Edits to a minibinder against a DUF1905 domain-containing protein

A site that mixes aromatic rings with polar loops asks a binder to cover nonpolar surface without stranding groups that need hydrogen bonds. The DUF1905 domain-containing protein of Agreia bicolorata posed this problem for a 91-residue minibinder. All structures and binding outcomes here were computed, not measured.

Target sequence: MKPVIFDAQLYSLPSTNAWVFVSLPLDASDEIRERTSVPRPGFGSVYVTATIGSTTWTTSIFPESGGGPYVLPVKKTVRSAEGIAVGDTATVTVEIDLSRY

Starting binder: DPEAEEYLKRFLDRLEYLKKNGGDEAKKNAKKLEKLMKKFPKEDVADLIKDVYKAFFGDDEDIEELSEEDLLSLVKFLIEKLEEYLKELQQ

Co-folded model of the target and the binder:
């Protein structure tokens, strides 16, 4: 699958005020869901390699109910390294190794 | 998965800590998550806990050293994901 490159605003959820996310584009999320939809145990998280600025890390994206966009947690060490916070817009690259699925 | 089972074991110890020593909200959510996890295969729950923990904390913090605030946030996120999945199974 080609890398997904998008701009997204960092946000937090009311219930997890200290935790920060970006949402993937819906069209990319639909493709990821389709390409990883083989029957498998679990809750549908997908392993990815994410890049913001000069920081690249491995992590998971998590599905939202009803077929919405996947969410990508942006952990504290990444935010500190790139000097970004809730409300900022970042250019995000997400890469998936589909051979896992 | 031995790694996922280790994350589950360590998380369950912290969940028990919240049930005994947390504030009212932490106790309520810890008990809710405990009941909810029983509705799913143990292996799937273990994998979810590992994936969520790594996504939010990576290798930078031990689960035993998480603040009550961070631990409660982890509990609430897990509840949200398990409740979403349960709703999809009932549709």
């Amino acid at each position: 699958m080609k890398p997904v490159i998008f701009d997204a605003q960092l946000y937090s959820l009311p219930s997890t005020n200290a935790w920060v996310f970006v949402s993937l584009p819906l069209d990319a999320s639909d493709e990821i869901r389709e390409r990883t939809s083989v029957p498998r145990p679990g809750f549908g998280s997908v392993y990815v390699t994410a890049t913001i600025g000069s920081t690249t890390w491995t992590t998971s994206i998590f599905p939202e109910s009803g077929g919405g966009p996947y969410v990508l947690p942006v952990k504290k060490t990444v935010r500190s390294a790139e000097g970004i916070a809730v409300g900022d817009t970042a250019t995000v690259t997400v890469e998936i190794d589909l051979s896992r699925y | 998965d031995p790694e996922a089972e280790e994350y589950l074991k360590r998380f369950l110890d912290r969940l028990e800590y919240l049930k005994k020593n947390g504030g009212d909200e932490a106790k309520k959510n810890a008990k809710k998550l405990e009941k909810l996890m029983k509705k799913f295969p143990k292996e799937d729950v273990a994998d979810l806990i590992k994936d969520v923990y790594k996504a939010f904390f990576g290798d930078d913090e031990d689960i035993e050293e998480l603040s009550e605030e961070d631990l409660l946030s982890l509990v609430k996120f897990l509840i949200e994901k398990l409740e979403e999945y349960l709703k999809e199974l009932q549709q």

1. Binder edits G58Q, K81N and E84S were predicted to leave binding about the same. N81 lost the lysine's salt bridge to target E64 and hydrogen bond to the target P63 backbone. Gains may have compensated: S84 removed a negative charge near target E64 and bonded to the target S65 backbone. Q58 replaced binder D60 as the partner of target T77.

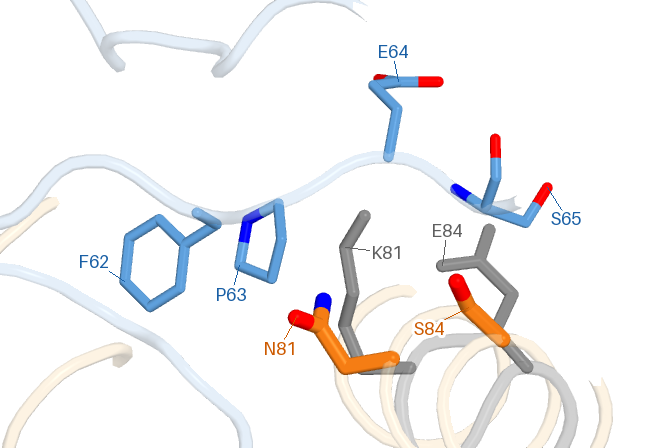
E84S and K81N beside target P63, E64 and S65, with old side chains gray, new ones orange and target residues blue. Only one of the repeated predictions is pictured each time, with dashes for its possible hydrogen bonds; the text goes by what most predictions agree on, which may be fewer bonds.

2. F57W, E84W and Y85F were expected to weaken binding relative to the starting design, still the running best. Binder positions 57 and 85 stayed against target W19 and F43, respectively, and W84 lay against target P63 and S65. These contacts did not explain the decline.

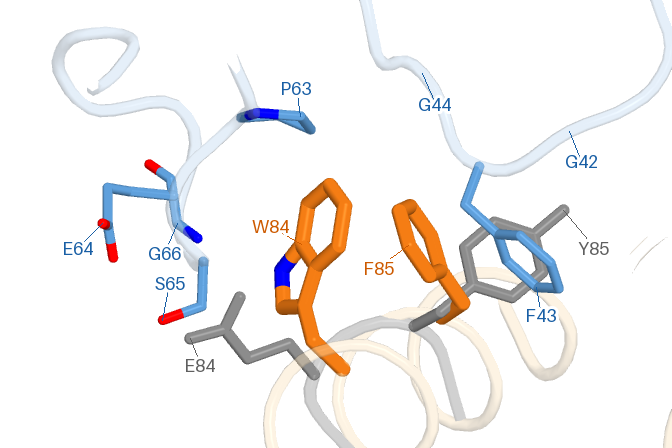
E84W and Y85F with target F43, P63 and S65.

3. The modelled grip of the F40P, K76H and K81N variant loosened greatly. The original residues had met target F43, S15, and P63 with E64, respectively, but the variant could not be placed reliably. K81N had been tolerated alongside other edits in round 1, and no single cause could be assigned.

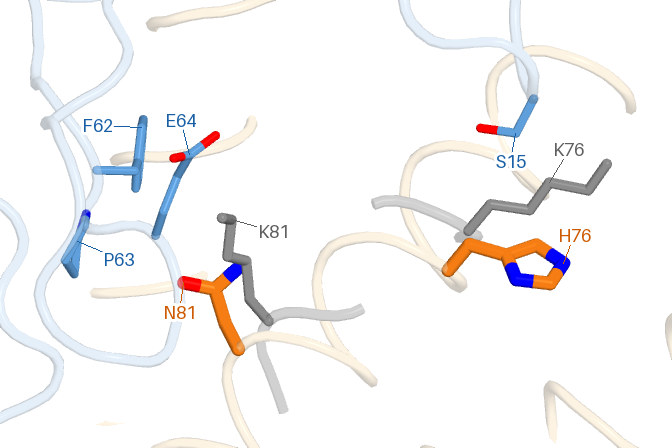
K81N and K76H with target S15, P63 and E64.

4. According to the model, V52L, A55Y and F57I likely diminished binding severely. L52 and I57 both touched target W19, but Y55 lay against target T59 and S60 instead of the alanine's partners, F62 and P73. Binder D51 also lost its hydrogen bond to target Y47, suggesting that added bulk had unseated helix 3.

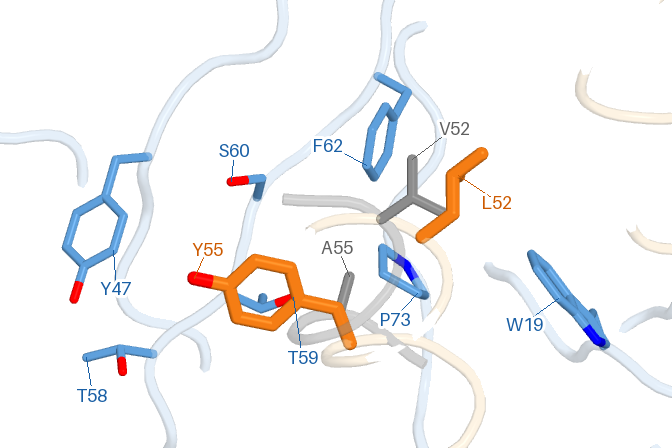
A55Y and V52L with target W19, T59, S60, F62 and P73.

5. The binder was altered by D47Q, and its predicted grip tightened. The aspartate, on helix 3, had made no lasting contact. The longer, neutral glutamine reached target P41 and G42 and hydrogen-bonded to target Y47, plausibly explaining the gain. Binder D44 and E80 also gained hydrogen bonds, to the target's G42 backbone and S15. This became the running best.

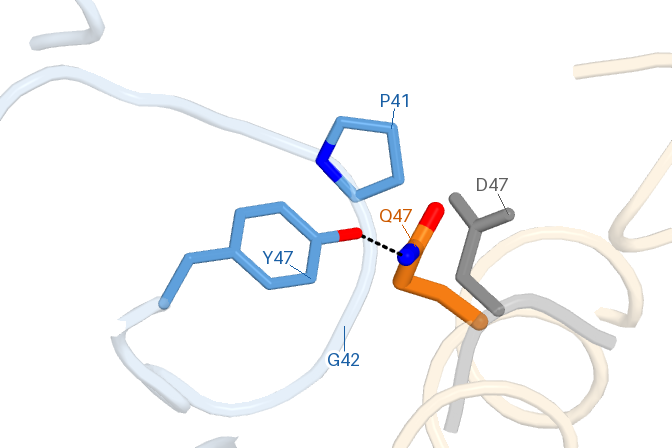
D47Q with target P41, G42 and Y47.

6. Predicted binding after L82K and E84R was reduced. On helix 4, K82 still rested against target F43, whereas R84 touched target S65 without the hydrogen bonds that glutamate made there in the running best. A positive charge near target E64 might have seemed attractive, but no new salt bridge formed.

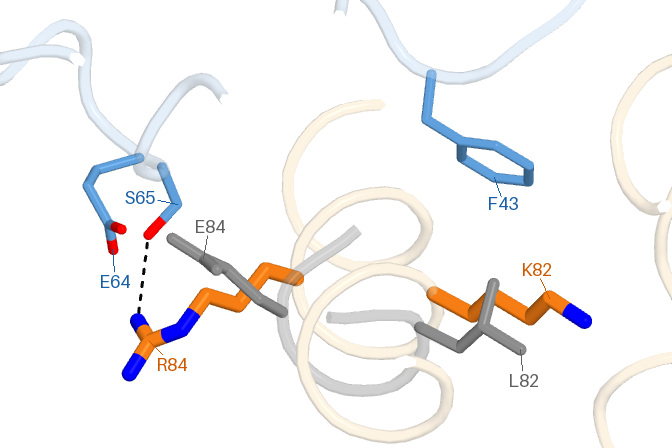
E84R and L82K with target F43, E64 and S65.

7. For S73D, L82Q and E84Q, the prediction was enhanced binding. D73 kept contact with target W19 and added T16, Q82 stayed against target F43, and Q84 only grazed the target loop around E64. Removing the like charge at position 84 may have helped, although rounds 1, 2 and 6 had also removed it without a net gain. All three edits entered the running best, their contributions unresolved.

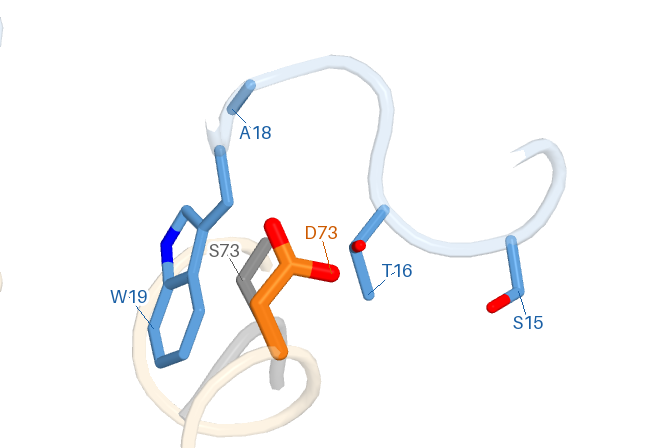
S73D with target T16 and W19.

8. A55D and Q82N were expected to weaken binding sharply. N82 preserved contact with target F43. D55 exchanged packing against target F62 and P73 for hydrogen bonds to target T59 and S60, and binder D51 also left F62. As in round 4, losing alanine's nonpolar fit probably cost more than the new contacts returned.

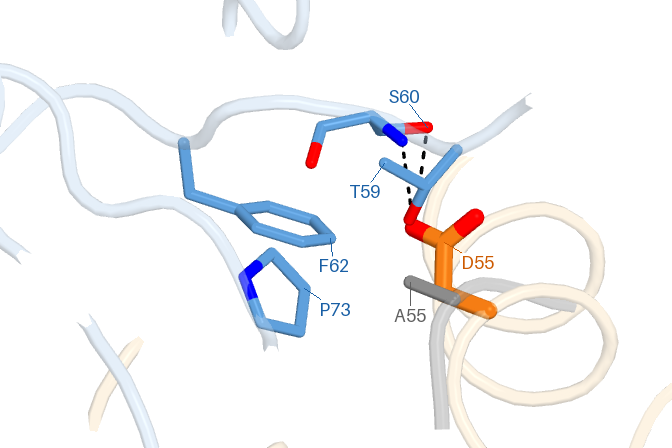
A55D with target T59, S60, F62 and P73.

9. The computed grip of the D44Q variant loosened. Glutamine kept the aspartate's hydrogen bond to the target G42 backbone and its contact with target F43, and even added packing against G42. The contacts did not explain why a substitution favored at binder position 47 was disfavored one turn away.

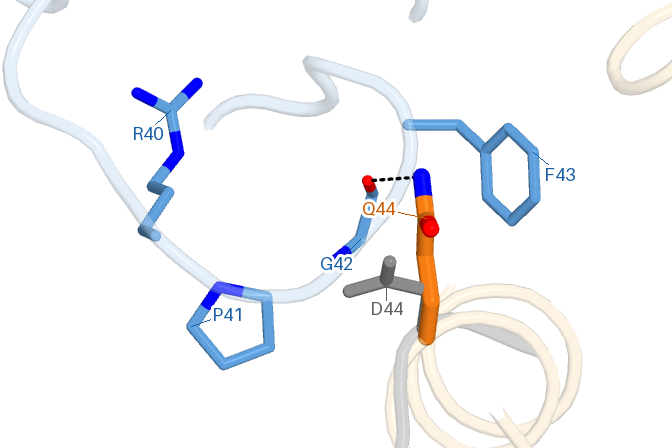
D44Q with target G42 and F43.

10. The model indicated that K50R, K76R and E88S likely diminished binding. Like the lysines, R50 only brushed target Y47, and R76 target S15 and T16. The short S88 gave up the glutamate's contact with target S65 and its hydrogen bond to the target G66 backbone, the most visible candidate for the decline.

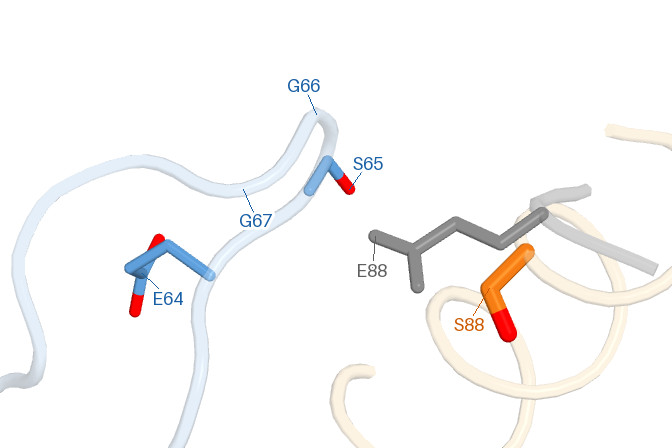
E88S with target S65 and G66.

11. F56A and I63M were introduced, and the predicted grip tightened. On helix 3, F56 had touched target W19, F21 and P73, whereas alanine reached only W19. Binder loop position 63 made no stable contact before or after. The ring may have crowded the site, but the contacts alone did not account for the gain. Both edits joined the running best.

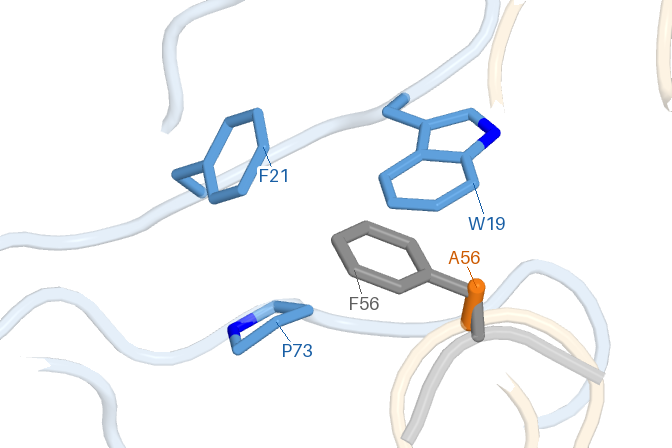
F56A with target W19, F21 and P73.

12. Modelled binding after D44M, D51N and E88P was greatly reduced. N51 retained hydrogen bonds to target S45 and Y47, but M44 lost the bond to the target G42 backbone, and P88 the one to target G66. Releasing these loops may have been costly, and proline could also have disturbed the end of helix 4.

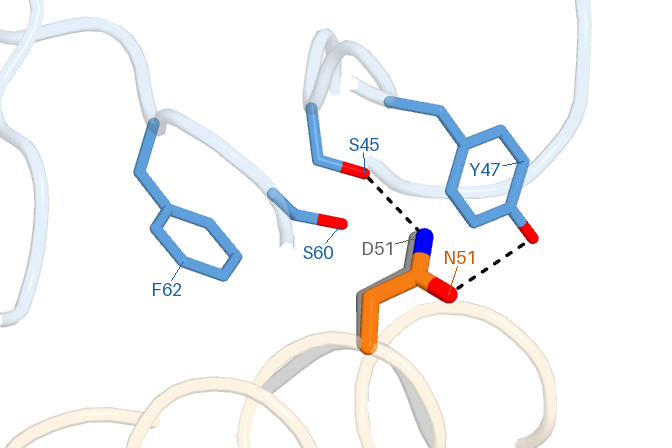
D51N with target S45, Y47 and F62.

13. For A56D, the prediction was much weaker binding. Aspartate still touched target W19, but binder F57 and L74 both lost contact with that ring. This lone edit suggested that a carboxylate, which is costly to remove from water, disrupted the nonpolar cluster around the tryptophan.

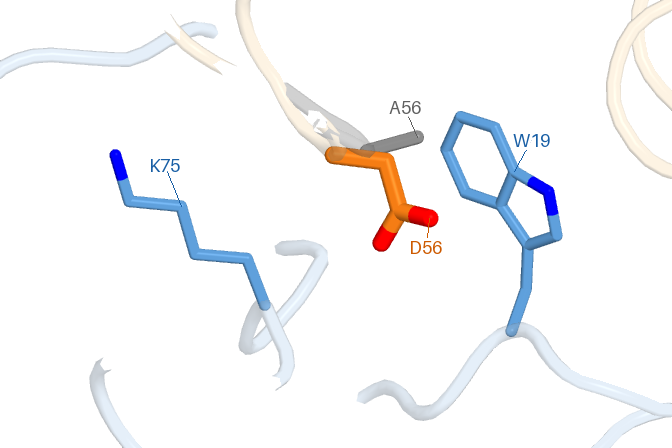
A56D with target W19 and K75.

14. N21H and F40L were expected to leave binding much as it was. Position 21, on helix 1, had no lasting target contact in either form. Leucine took over the phenylalanine's packing against target F43, suggesting that this binder loop did not require a ring. Neither edit was kept.

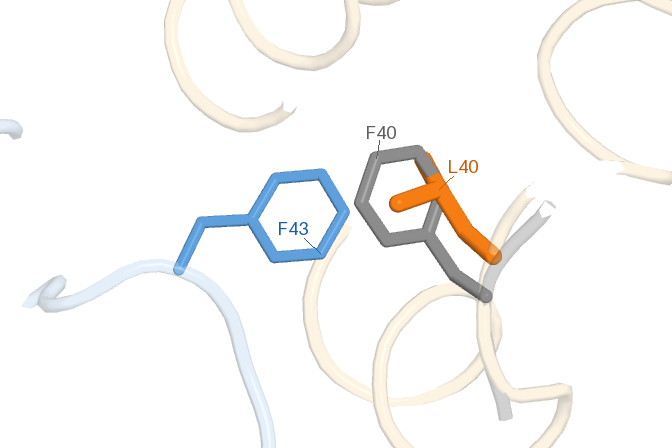
F40L with target F43.

15. The predicted grip of the Q47L, D51E and A55L variant loosened drastically, and no reliable bound arrangement emerged. Leucine could not reproduce Q47's hydrogen bond to target Y47. The other edits enlarged residues that had fitted against target S45, Y47, F62 and P73, so crowding was also possible.

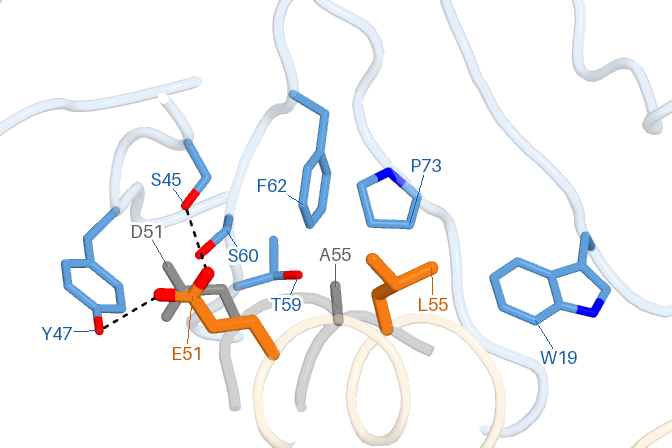
A55L and D51E with target S45, Y47, F62 and P73.

16. By the model's account, D24K likely had little effect on binding. Neither side chain at this helix 2 position engaged the target steadily, which probably explained why charge reversal was tolerated. The running best was unchanged.

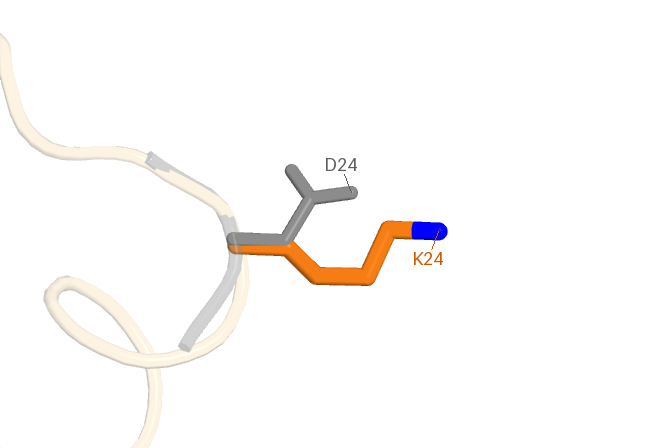
D24K, with no target residue near enough to draw.

The overall best design came from round 11 and carried D47Q, F56A, I63M, S73D, L82Q and E84Q. It was predicted to bind far better than the start, with a confidently modelled interface.

Final binder: DPEAEEYLKRFLDRLEYLKKNGGDEAKKNAKKLEKLMKKFPKEDVAQLIKDVYKAAFGDDEDMEELSEEDLLDLVKFLIEKQEQYLKELQQ

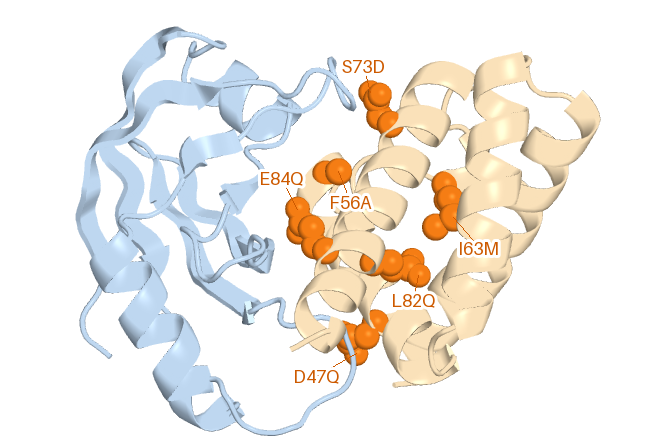
The final complex, with the target pale blue, the binder pale orange and side chains changed from the start as orange spheres.

The predictions favored nonpolar cover for the target's rings, mainly from helices 3 and 4. Binder V52, F57, L74 and F77 gathered around target W19, with V52 and F77 also meeting target F62, while binder F40 (or leucine), L48 and Y85 covered target F43. Alanine was favored at binder positions 55 and 56. Aspartate at 56 was strongly disfavored, as was every variant with a larger or charged residue at 55, although those all carried other edits.

Around this core, the predictions favored polar side chains that reached hydrogen-bond partners: binder Q47 for target Y47, D44 for target G42, D51 for target S45 and Y47, and E88 for target G66. Only the first two were tested singly. The favored helix 4 also kept K81 paired with target E64 and carried D73, Q82 and Q84 as a set, whereas variants with tryptophan or arginine at 84 fared worse. Extra contacts alone did not ensure better predicted binding.